Researcher: The target is guanine deaminase, with this sequence: MMYMDIAADEAYKGIRNGEGGPFGAVIVRDGEMIGKGHNRVLADHDPTMHGEVAAIRDACKNIGSHDLSGCTLYTTAYPCPMCLSAAMWANISRIVYGCTAHDTAEIGFRDEDFYTALKNGMEIIPLECEQREDCLKVFEEYCKLKGKRY

The starting minibinder is: MKTKAEIIRDLNELEDKLLKKYSAENLKKGADVWNEAGGKLYRELRKVEDVSLDEAVEIMASMTKRFVKRLKA

The predicted pose of the binder on its target:
Amino acid sequence: MMYMDIAADEAYKGIRNGEGGPFGAVIVRDGEMIGKGHNRVLADHDPTMHGEVAAIRDACKNIGSHDLSGCTLYTTAYPCPMCLSAAMWANISRIVYGCTAHDTAEIGFRDEDFYTALKNGMEIIPLECEQREDCLKVFEEYCKLKGKRY
Amino acid sequence: MKTKAEIIRDLNELEDKLLKKYSAENLKKGADVWNEAGGKLYRELRKVEDVSLDEAVEIMASMTKRFVKRLKA
């Protein structure tokens, strides 16, 4: 109750200041709120700054790590494919959402359309391969540097 | 209508009550009860005229952090 209420209040703060769409989120680890955020797409001129992405960035900054293993993401709306993938990259263990993807579609956001396109294997953006062997040399250097995997 | 000080007192009493029942061994259950009962007090705290939304959130974050730390102790 408290975590989602705070996520909703983040969303209200954002829309009342004209910062972005009506979306907010909180990251919780072992009961502790370690991050929060709201949609800042319009304020930051950043199409990726959804409420979930903002909260993940805030939590990671606060703990000094990219790894949110054991954390729960509370979000006011079902995450779009981008935000779901961001949570996966962060190793988030659980997502609790309020509004459905259909509720979000009812107010004119495209989250449901993106899921449909990905699920049905529809072509979204043309993909072309170029200079693969040259780009592989970057991977070789990372391996020589004993780069971490995440 | 409760004052800021009365709500903080209620939060302190809730914390003490839950620490008698919960510990690190059942931290998730204790945190879930705090989320629910503390959430009711957060809703009251947001109604206090001289408490901003940012201040209400900061109070809850600080008290939640203390509660979780004591659960783990």
């Amino acid at each position: 109750m408290m975590y989602m209420d705070i996520a909703a209040d983040e969303a209200y703060k954002g829309i009342r200041n004209g910062e972005g769409g009506p979306f907010g989120a909180v990251i919780v680890r072992d009961g502790e709120m370690i991050g929060k955020g709201h949609n800042r797409v319009l304020a930051d001129h950043d199409p990726t700054m959804h409420g979930e992405v903002a909260a993940i960035r805030d939590a990671c900054k606060n703990i000094g790590s990219h790894d949110l293993s054991g954390c729960t993401l509370y979000t006011t709306a079902y995450p779009c494919p981008m935000c779901l993938s961001a949570a996966m990259w962060a190793n988030i263990s659980r997502i609790v959402y309020g509004c459905t993807a259909h509720d979000t579609a009812e107010i004119g956001f495209r989250d449901e359309d993106f899921y449909t396109a990905l699920k049905n294997g529809m072509e979204i953006i043309p993909l072309e391969c170029e200079q693969r062997e040259d780009c592989l040399k970057v991977f070789e250097e990372y391996c020589k540097l004993k780069g971490k995997r995440y | 209508m409760k004052t800021k000080a009365e709500i903080i007192r209620d939060l302190n009493e809730l914390e003490d009550k839950l620490l008698k029942k919960y510990s690190a061994e059942n931290l998730k259950k204790g945190a879930d009860v705090w989320n629910e009962a503390g959430g009711k007090l957060y809703r009251e705290l947001r109604k206090v005229e001289d408490v901003s939304l940012d201040e209400a959130v900061e109070i809850m974050a600080s008290m939640t952090k203390r509660f979780v730390k004591r659960l783990k102790a």

Modeller: All structures and effects on binding discussed here come from computation, and none from measurement.

Researcher: Take N35D. In the binder's second helix, N35 hydrogen-bonds to the backbone of target M1, M2 and Y3 and rests against Y3. What happens with an acid there?

Modeller: Predicted affinity falls, so the starting design stays as the template, the best design so far. D35 keeps those hydrogen bonds and also touches M1, so the contacts don't explain the drop. One possibility is that a charged carboxylate costs more to strip of water than a neutral amide.

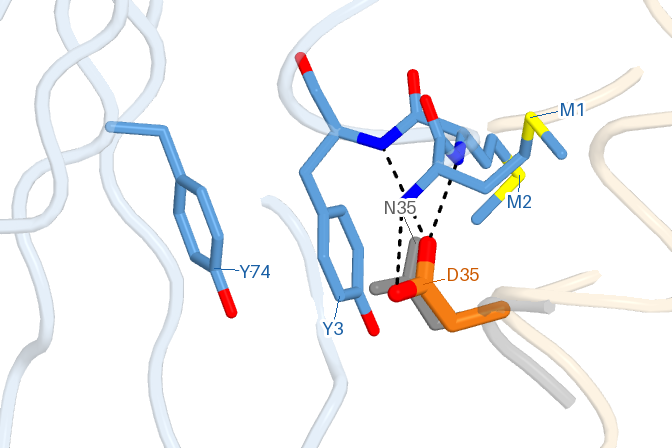
Binder mutation N35D beside target M1, M2, Y3 and Y74, with the old side chain gray, the new one orange and target residues blue. Only one of the repeated predictions is pictured each time, with dashes for its possible hydrogen bonds; some don't hold up in repeat predictions, and the text doesn't count them.

Researcher: Binder R43, on the same helix, lies against target M1 and forms a salt bridge with target D5. How does R43K fare?

Modeller: The mutant ranks lower. Lysine keeps the salt bridge but loses the M1 contact, and binder N35 trades its hydrogen bond to M1 for a simple touch. Arginine's broad, flat guanidinium group probably supplies a fit that charge alone cannot.

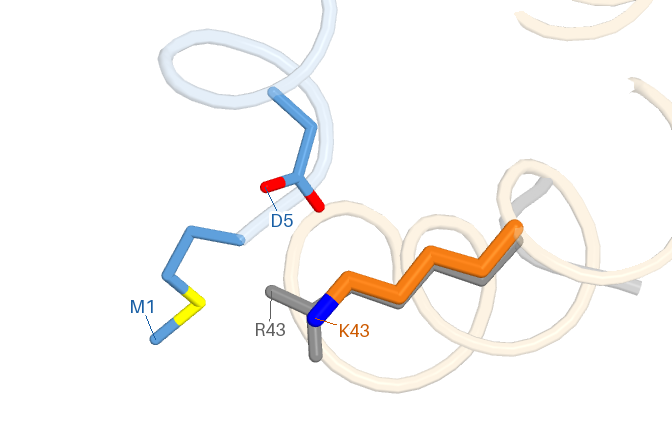
R43K on the binder, with target M1 and D5.

Researcher: And K72I? K72, near the end of the binder's third helix, leans on target loop residue D30 and forms a salt bridge with it.

Modeller: That is predicted to be damaging. I72 finds no lasting partner, and binder R43 loses touch with target M1. The missing salt bridge may matter in this template, or a branched hydrocarbon may be ill-suited to a spot beside an acid.

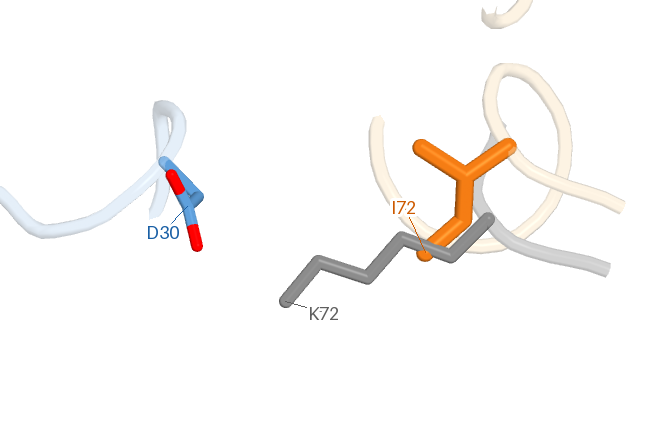
K72I on the binder, with target D30.

Researcher: Binder L53, earlier in the third helix, sits against D9 on the target's N-terminal helix. What does L53A do?

Modeller: The modelled interface deteriorates. Alanine no longer reaches the target. Leucine cannot pair with a charge, but its bulk likely fills space beside D9 and shelters the polar bonds made there.

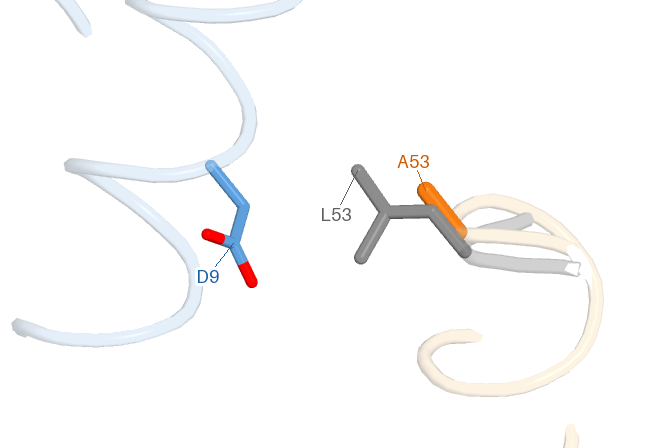
L53A on the binder, with target D9.

Researcher: Binder R46, in the second helix, also touches target D9, and forms a salt bridge with it. What about R46E?

Modeller: Predicted affinity decreases sharply. The salt bridge is gone, and E46 puts a negative charge close to D9. Swapping attraction for repulsion is the likely cause.

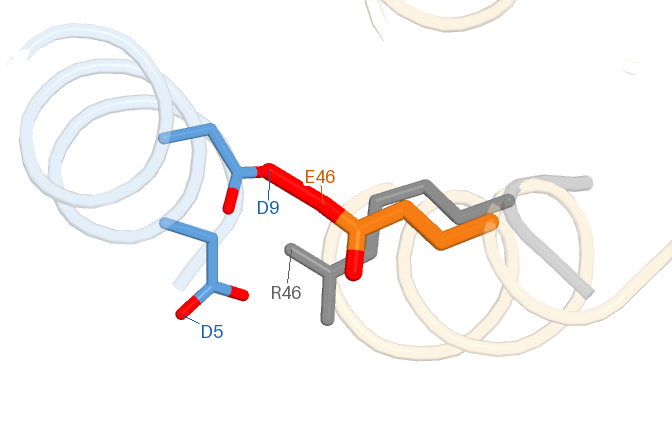
R46E on the binder, with target D5 and D9.

Researcher: Binder A31, in the second helix, only grazes target Y3 and G31. What comes of A31Y?

Modeller: It is predicted to be advantageous, and this mutant becomes the template. Y31 lies against the target's D30 and G31 and hydrogen-bonds to both the side chain and backbone of D30, while binder L27 gives up its D30 contact. Glycine leaves room for a neighbour, and tyrosine appears to use space that alanine leaves empty.

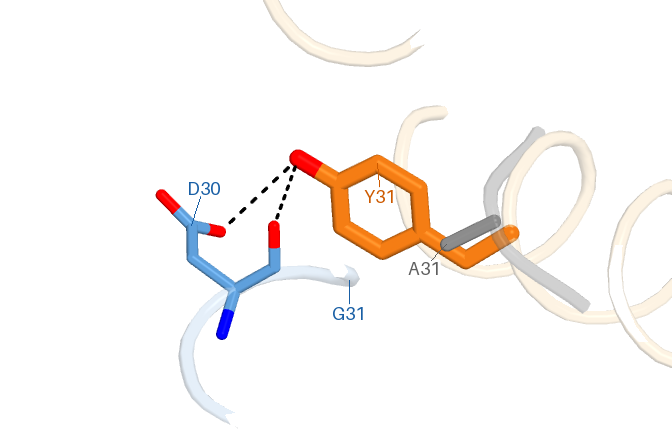
A31Y on the binder, with target D30 and G31.

Researcher: With Y31 in place, binder R43 still touches target M1 and pairs with D5. How does R43K do in this setting?

Modeller: Predicted affinity falls here too. The salt bridge survives, but target M1 loses its contacts with binder positions 40 and 43 and its hydrogen bond with N35. Seeing this on both templates suggests that arginine helps seat the target's N-terminus.

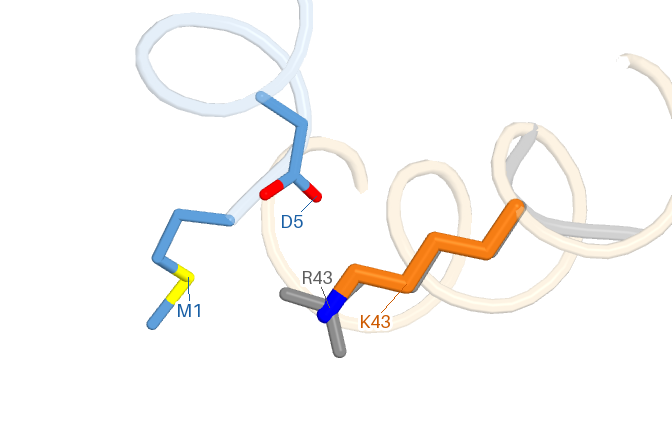
R43K on the Y31 binder, with target M1 and D5.

Researcher: What about Y31I, replacing the binder tyrosine that hydrogen-bonds to target D30 and covers D30 and G31?

Modeller: It is predicted to be tolerated, ranking about level with the template, which keeps Y31. Isoleucine touches only target G31, while binder Y42 picks up a contact with target D9. The hydrogen bonds to D30 therefore seem dispensable if a compact nonpolar group fits against the glycine.

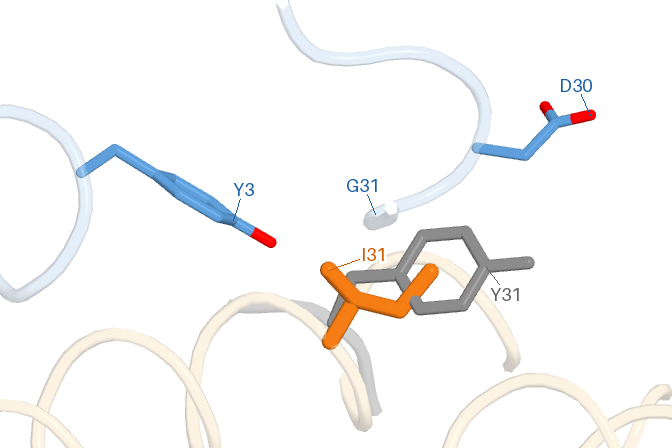
Y31I on the binder, with target Y3, D30 and G31.

Researcher: And Y31D, which puts an acid where tyrosine meets that same target loop?

Modeller: The mutant ranks far lower. D31 hydrogen-bonds to target Y3 but leaves D30 and G31 uncovered, and several binder contacts with target M1 vanish. A new salt bridge from binder K65 to target E32 doesn't compensate. A short, negative side chain probably fills the space poorly and is unwelcome near D30.

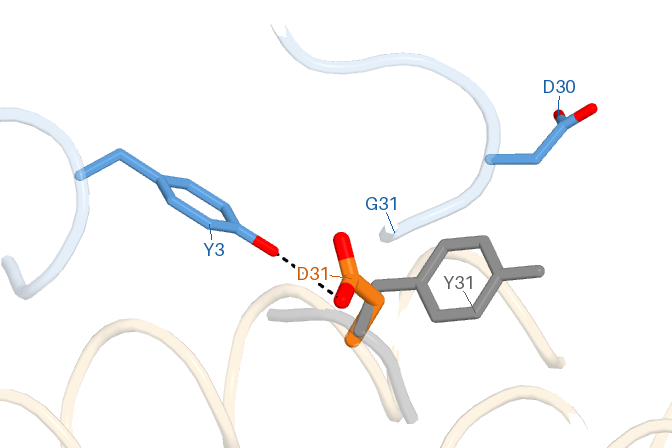
Y31D on the binder, with target Y3, D30 and G31.

Researcher: Y31F keeps the ring that rests on target D30 and G31 and removes the hydroxyl. What is the result?

Modeller: The modelled interface deteriorates markedly. F31 still touches both residues, without the hydrogen bonds, and binder K40 and R43 lose target M1. Isoleucine manages without those bonds, so their absence can't be the whole explanation. Perhaps a ring pressed against D30 is costly unless it brings a polar partner for the acid, a problem isoleucine avoids by not reaching that far.

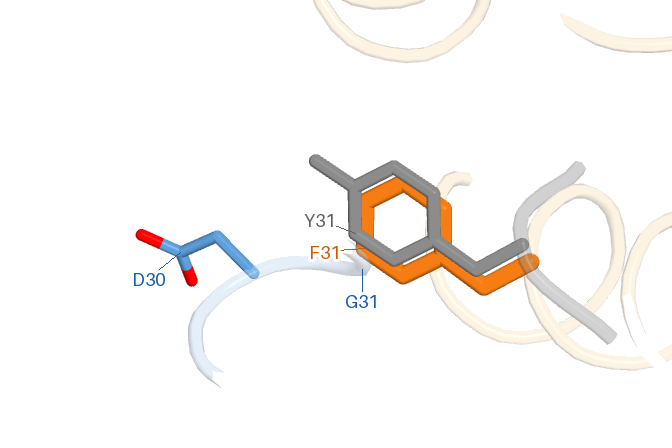
Y31F on the binder, with target D30 and G31.

Researcher: How about R43Y, at the binder arginine that spans target M1 and D5?

Modeller: Predicted affinity decreases steeply. Y43 makes no sustained contact with the target, and binder N35 and K40 each lose an interaction with M1. Lysine at least keeps the salt bridge, so the position seems to need both positive charge and arginine's shape.

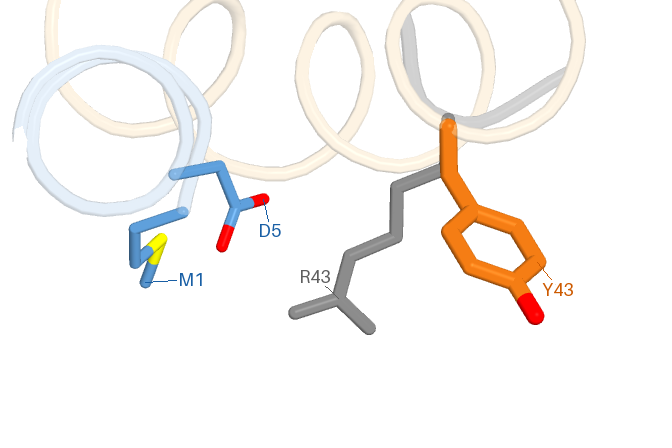
R43Y on the binder, with target M1 and D5.

Researcher: In this template, binder N35 hydrogen-bonds to the backbone of target M1, M2 and Y3, and touches M1 and Y3. What does N35D do here?

Modeller: Once more it is predicted to be damaging. D35 makes the same contacts as the asparagine, so they offer no explanation. The repeat points to a preference for the neutral amide, even when an acid can sit in the same place.

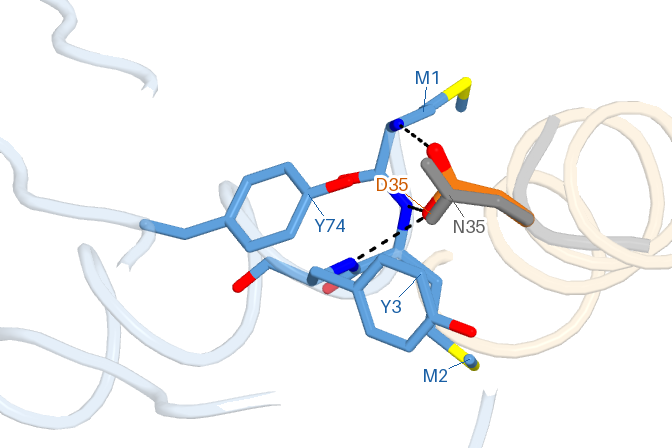
N35D on the Y31 binder, with target M1, M2, Y3 and Y74.

Researcher: Binder K72 still has its salt bridge to target D30. What happens with K72S?

Modeller: Predicted affinity is essentially unchanged, and the template retains lysine. S72 has no stable contact with the target, so the salt bridge looks optional here. A small polar residue may suit the spot better than isoleucine, or Y31 may now hold D30 well enough alone. The two mutants come from different templates, so these explanations can't be separated.

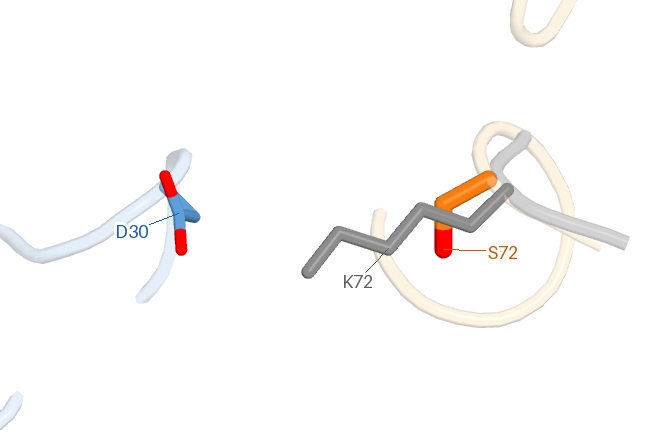
K72S on the binder, with target D30.

Researcher: And R46Q, a neutral replacement for the binder arginine that pairs with target D9?

Modeller: That mutant ranks lower. Q46 hydrogen-bonds to D9, but the salt bridge is lost, as are several binder contacts with target M1. Taken with the larger drop for glutamate, this suggests an order opposite D9: positive first, then neutral, then negative.

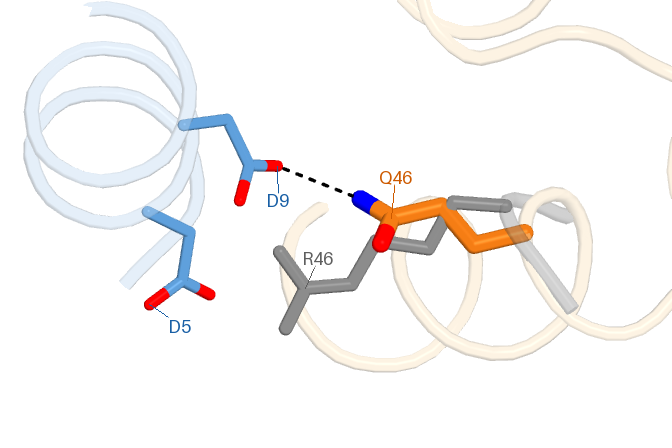
R46Q on the binder, with target D5 and D9.

Researcher: What of N35W, where the binder's asparagine meets the backbone of target M1, M2 and Y3?

Modeller: It is predicted to be severely damaging. The mutant has no reliably predicted binding arrangement, so its contacts can't be described. Tryptophan is probably too large for this site and unable to reproduce the amide's hydrogen bonds.

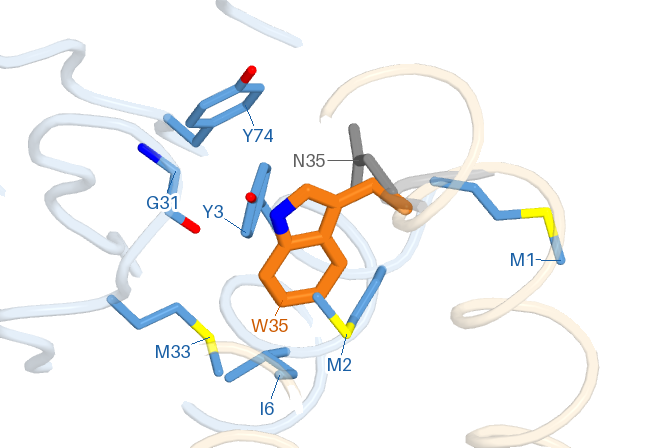
N35W laid onto the template's pose, with target M1, M2, Y3, I6, G31, M33 and Y74.

Researcher: Binder V57, in the third helix, touches I6 on the target's helix and K36 on a target strand. What does V57F do?

Modeller: Predicted affinity rises, and F57 joins Y31 in the template. The ring keeps both contacts and also reaches target M33, while binder Y42 gains a contact with target D9. I6, M33 and the hydrocarbon stem of K36 offer a greasy surface, which phenylalanine likely covers more fully than valine.

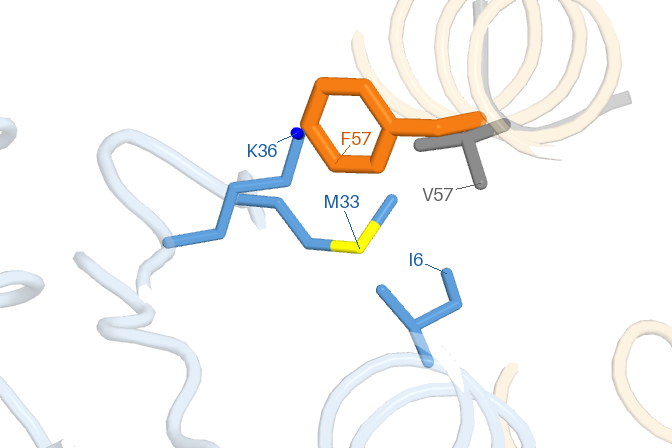
V57F on the binder, with target I6, M33 and K36.

Researcher: D50 lies in the loop between the binder's second and third helices, with no persistent target contact. What about D50G?

Modeller: The mutation is predicted to be tolerated, with no clear gain, so D50 stays. Glycine doesn't engage the target either, which fits a position outside the interface.

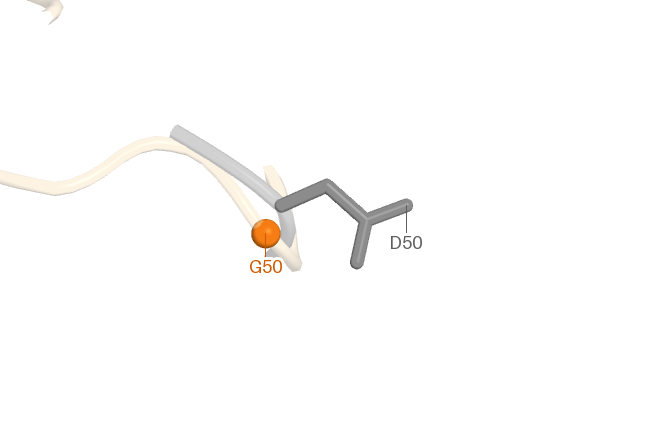
D50G on the binder, with no target residue near enough to be drawn.

Researcher: Y31H puts a smaller, polar ring in place of the binder tyrosine that bonds to target D30 and rests on D30 and G31. How does it rank?

Modeller: Far lower than the template. H31 touches target G31 and Y3 and hydrogen-bonds to Y3, but lets go of D30. New salt bridges, from binder D54 to target K36 and binder K65 to target E32, don't rescue it. Like aspartate, histidine may be too polar to replace isoleucine's packing and too short to make tyrosine's bonds.

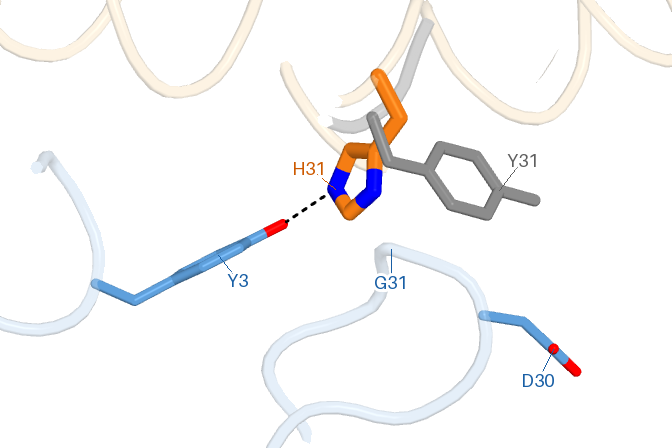
Y31H on the binder, with target Y3, D30 and G31.

Researcher: Which design is best overall?

Modeller: A31Y+V57F, which ranks far higher than the start and has a confidently predicted interface. Its sequence is: MKTKAEIIRDLNELEDKLLKKYSAENLKKGYDVWNEAGGKLYRELRKVEDVSLDEAFEIMASMTKRFVKRLKA

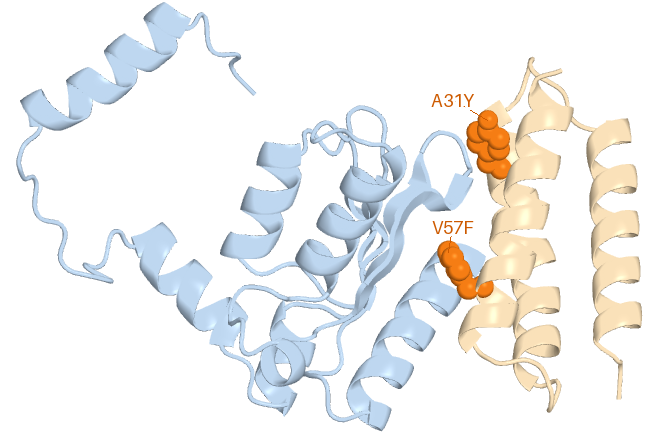
The final complex, with the target pale blue, the binder pale orange and the side chains of Y31 and F57 as orange spheres.

Researcher: So what does this target want from a binder?

Modeller: The predictions favor a small neutral amide, N35, against the backbone of the target's first residues, and arginines at binder positions 43 and 46 facing target D5 and D9, with leucine's bulk at 53 alongside. They favor phenylalanine at 57 over target I6, M33 and K36. At 31 they favor tyrosine bonded to target D30, with isoleucine about as good against G31. Binder Y42, D54 and M60 also meet the target's helix, though no mutant tests them.

Glycine at 50 and, with Y31 present, serine at 72 are predicted to be tolerated. The predictions argue against acids at 31, 35 or 46, tryptophan at 35, phenylalanine or histidine at 31, lysine or tyrosine at 43, glutamine at 46, alanine at 53 and, at least in the starting design, isoleucine at 72.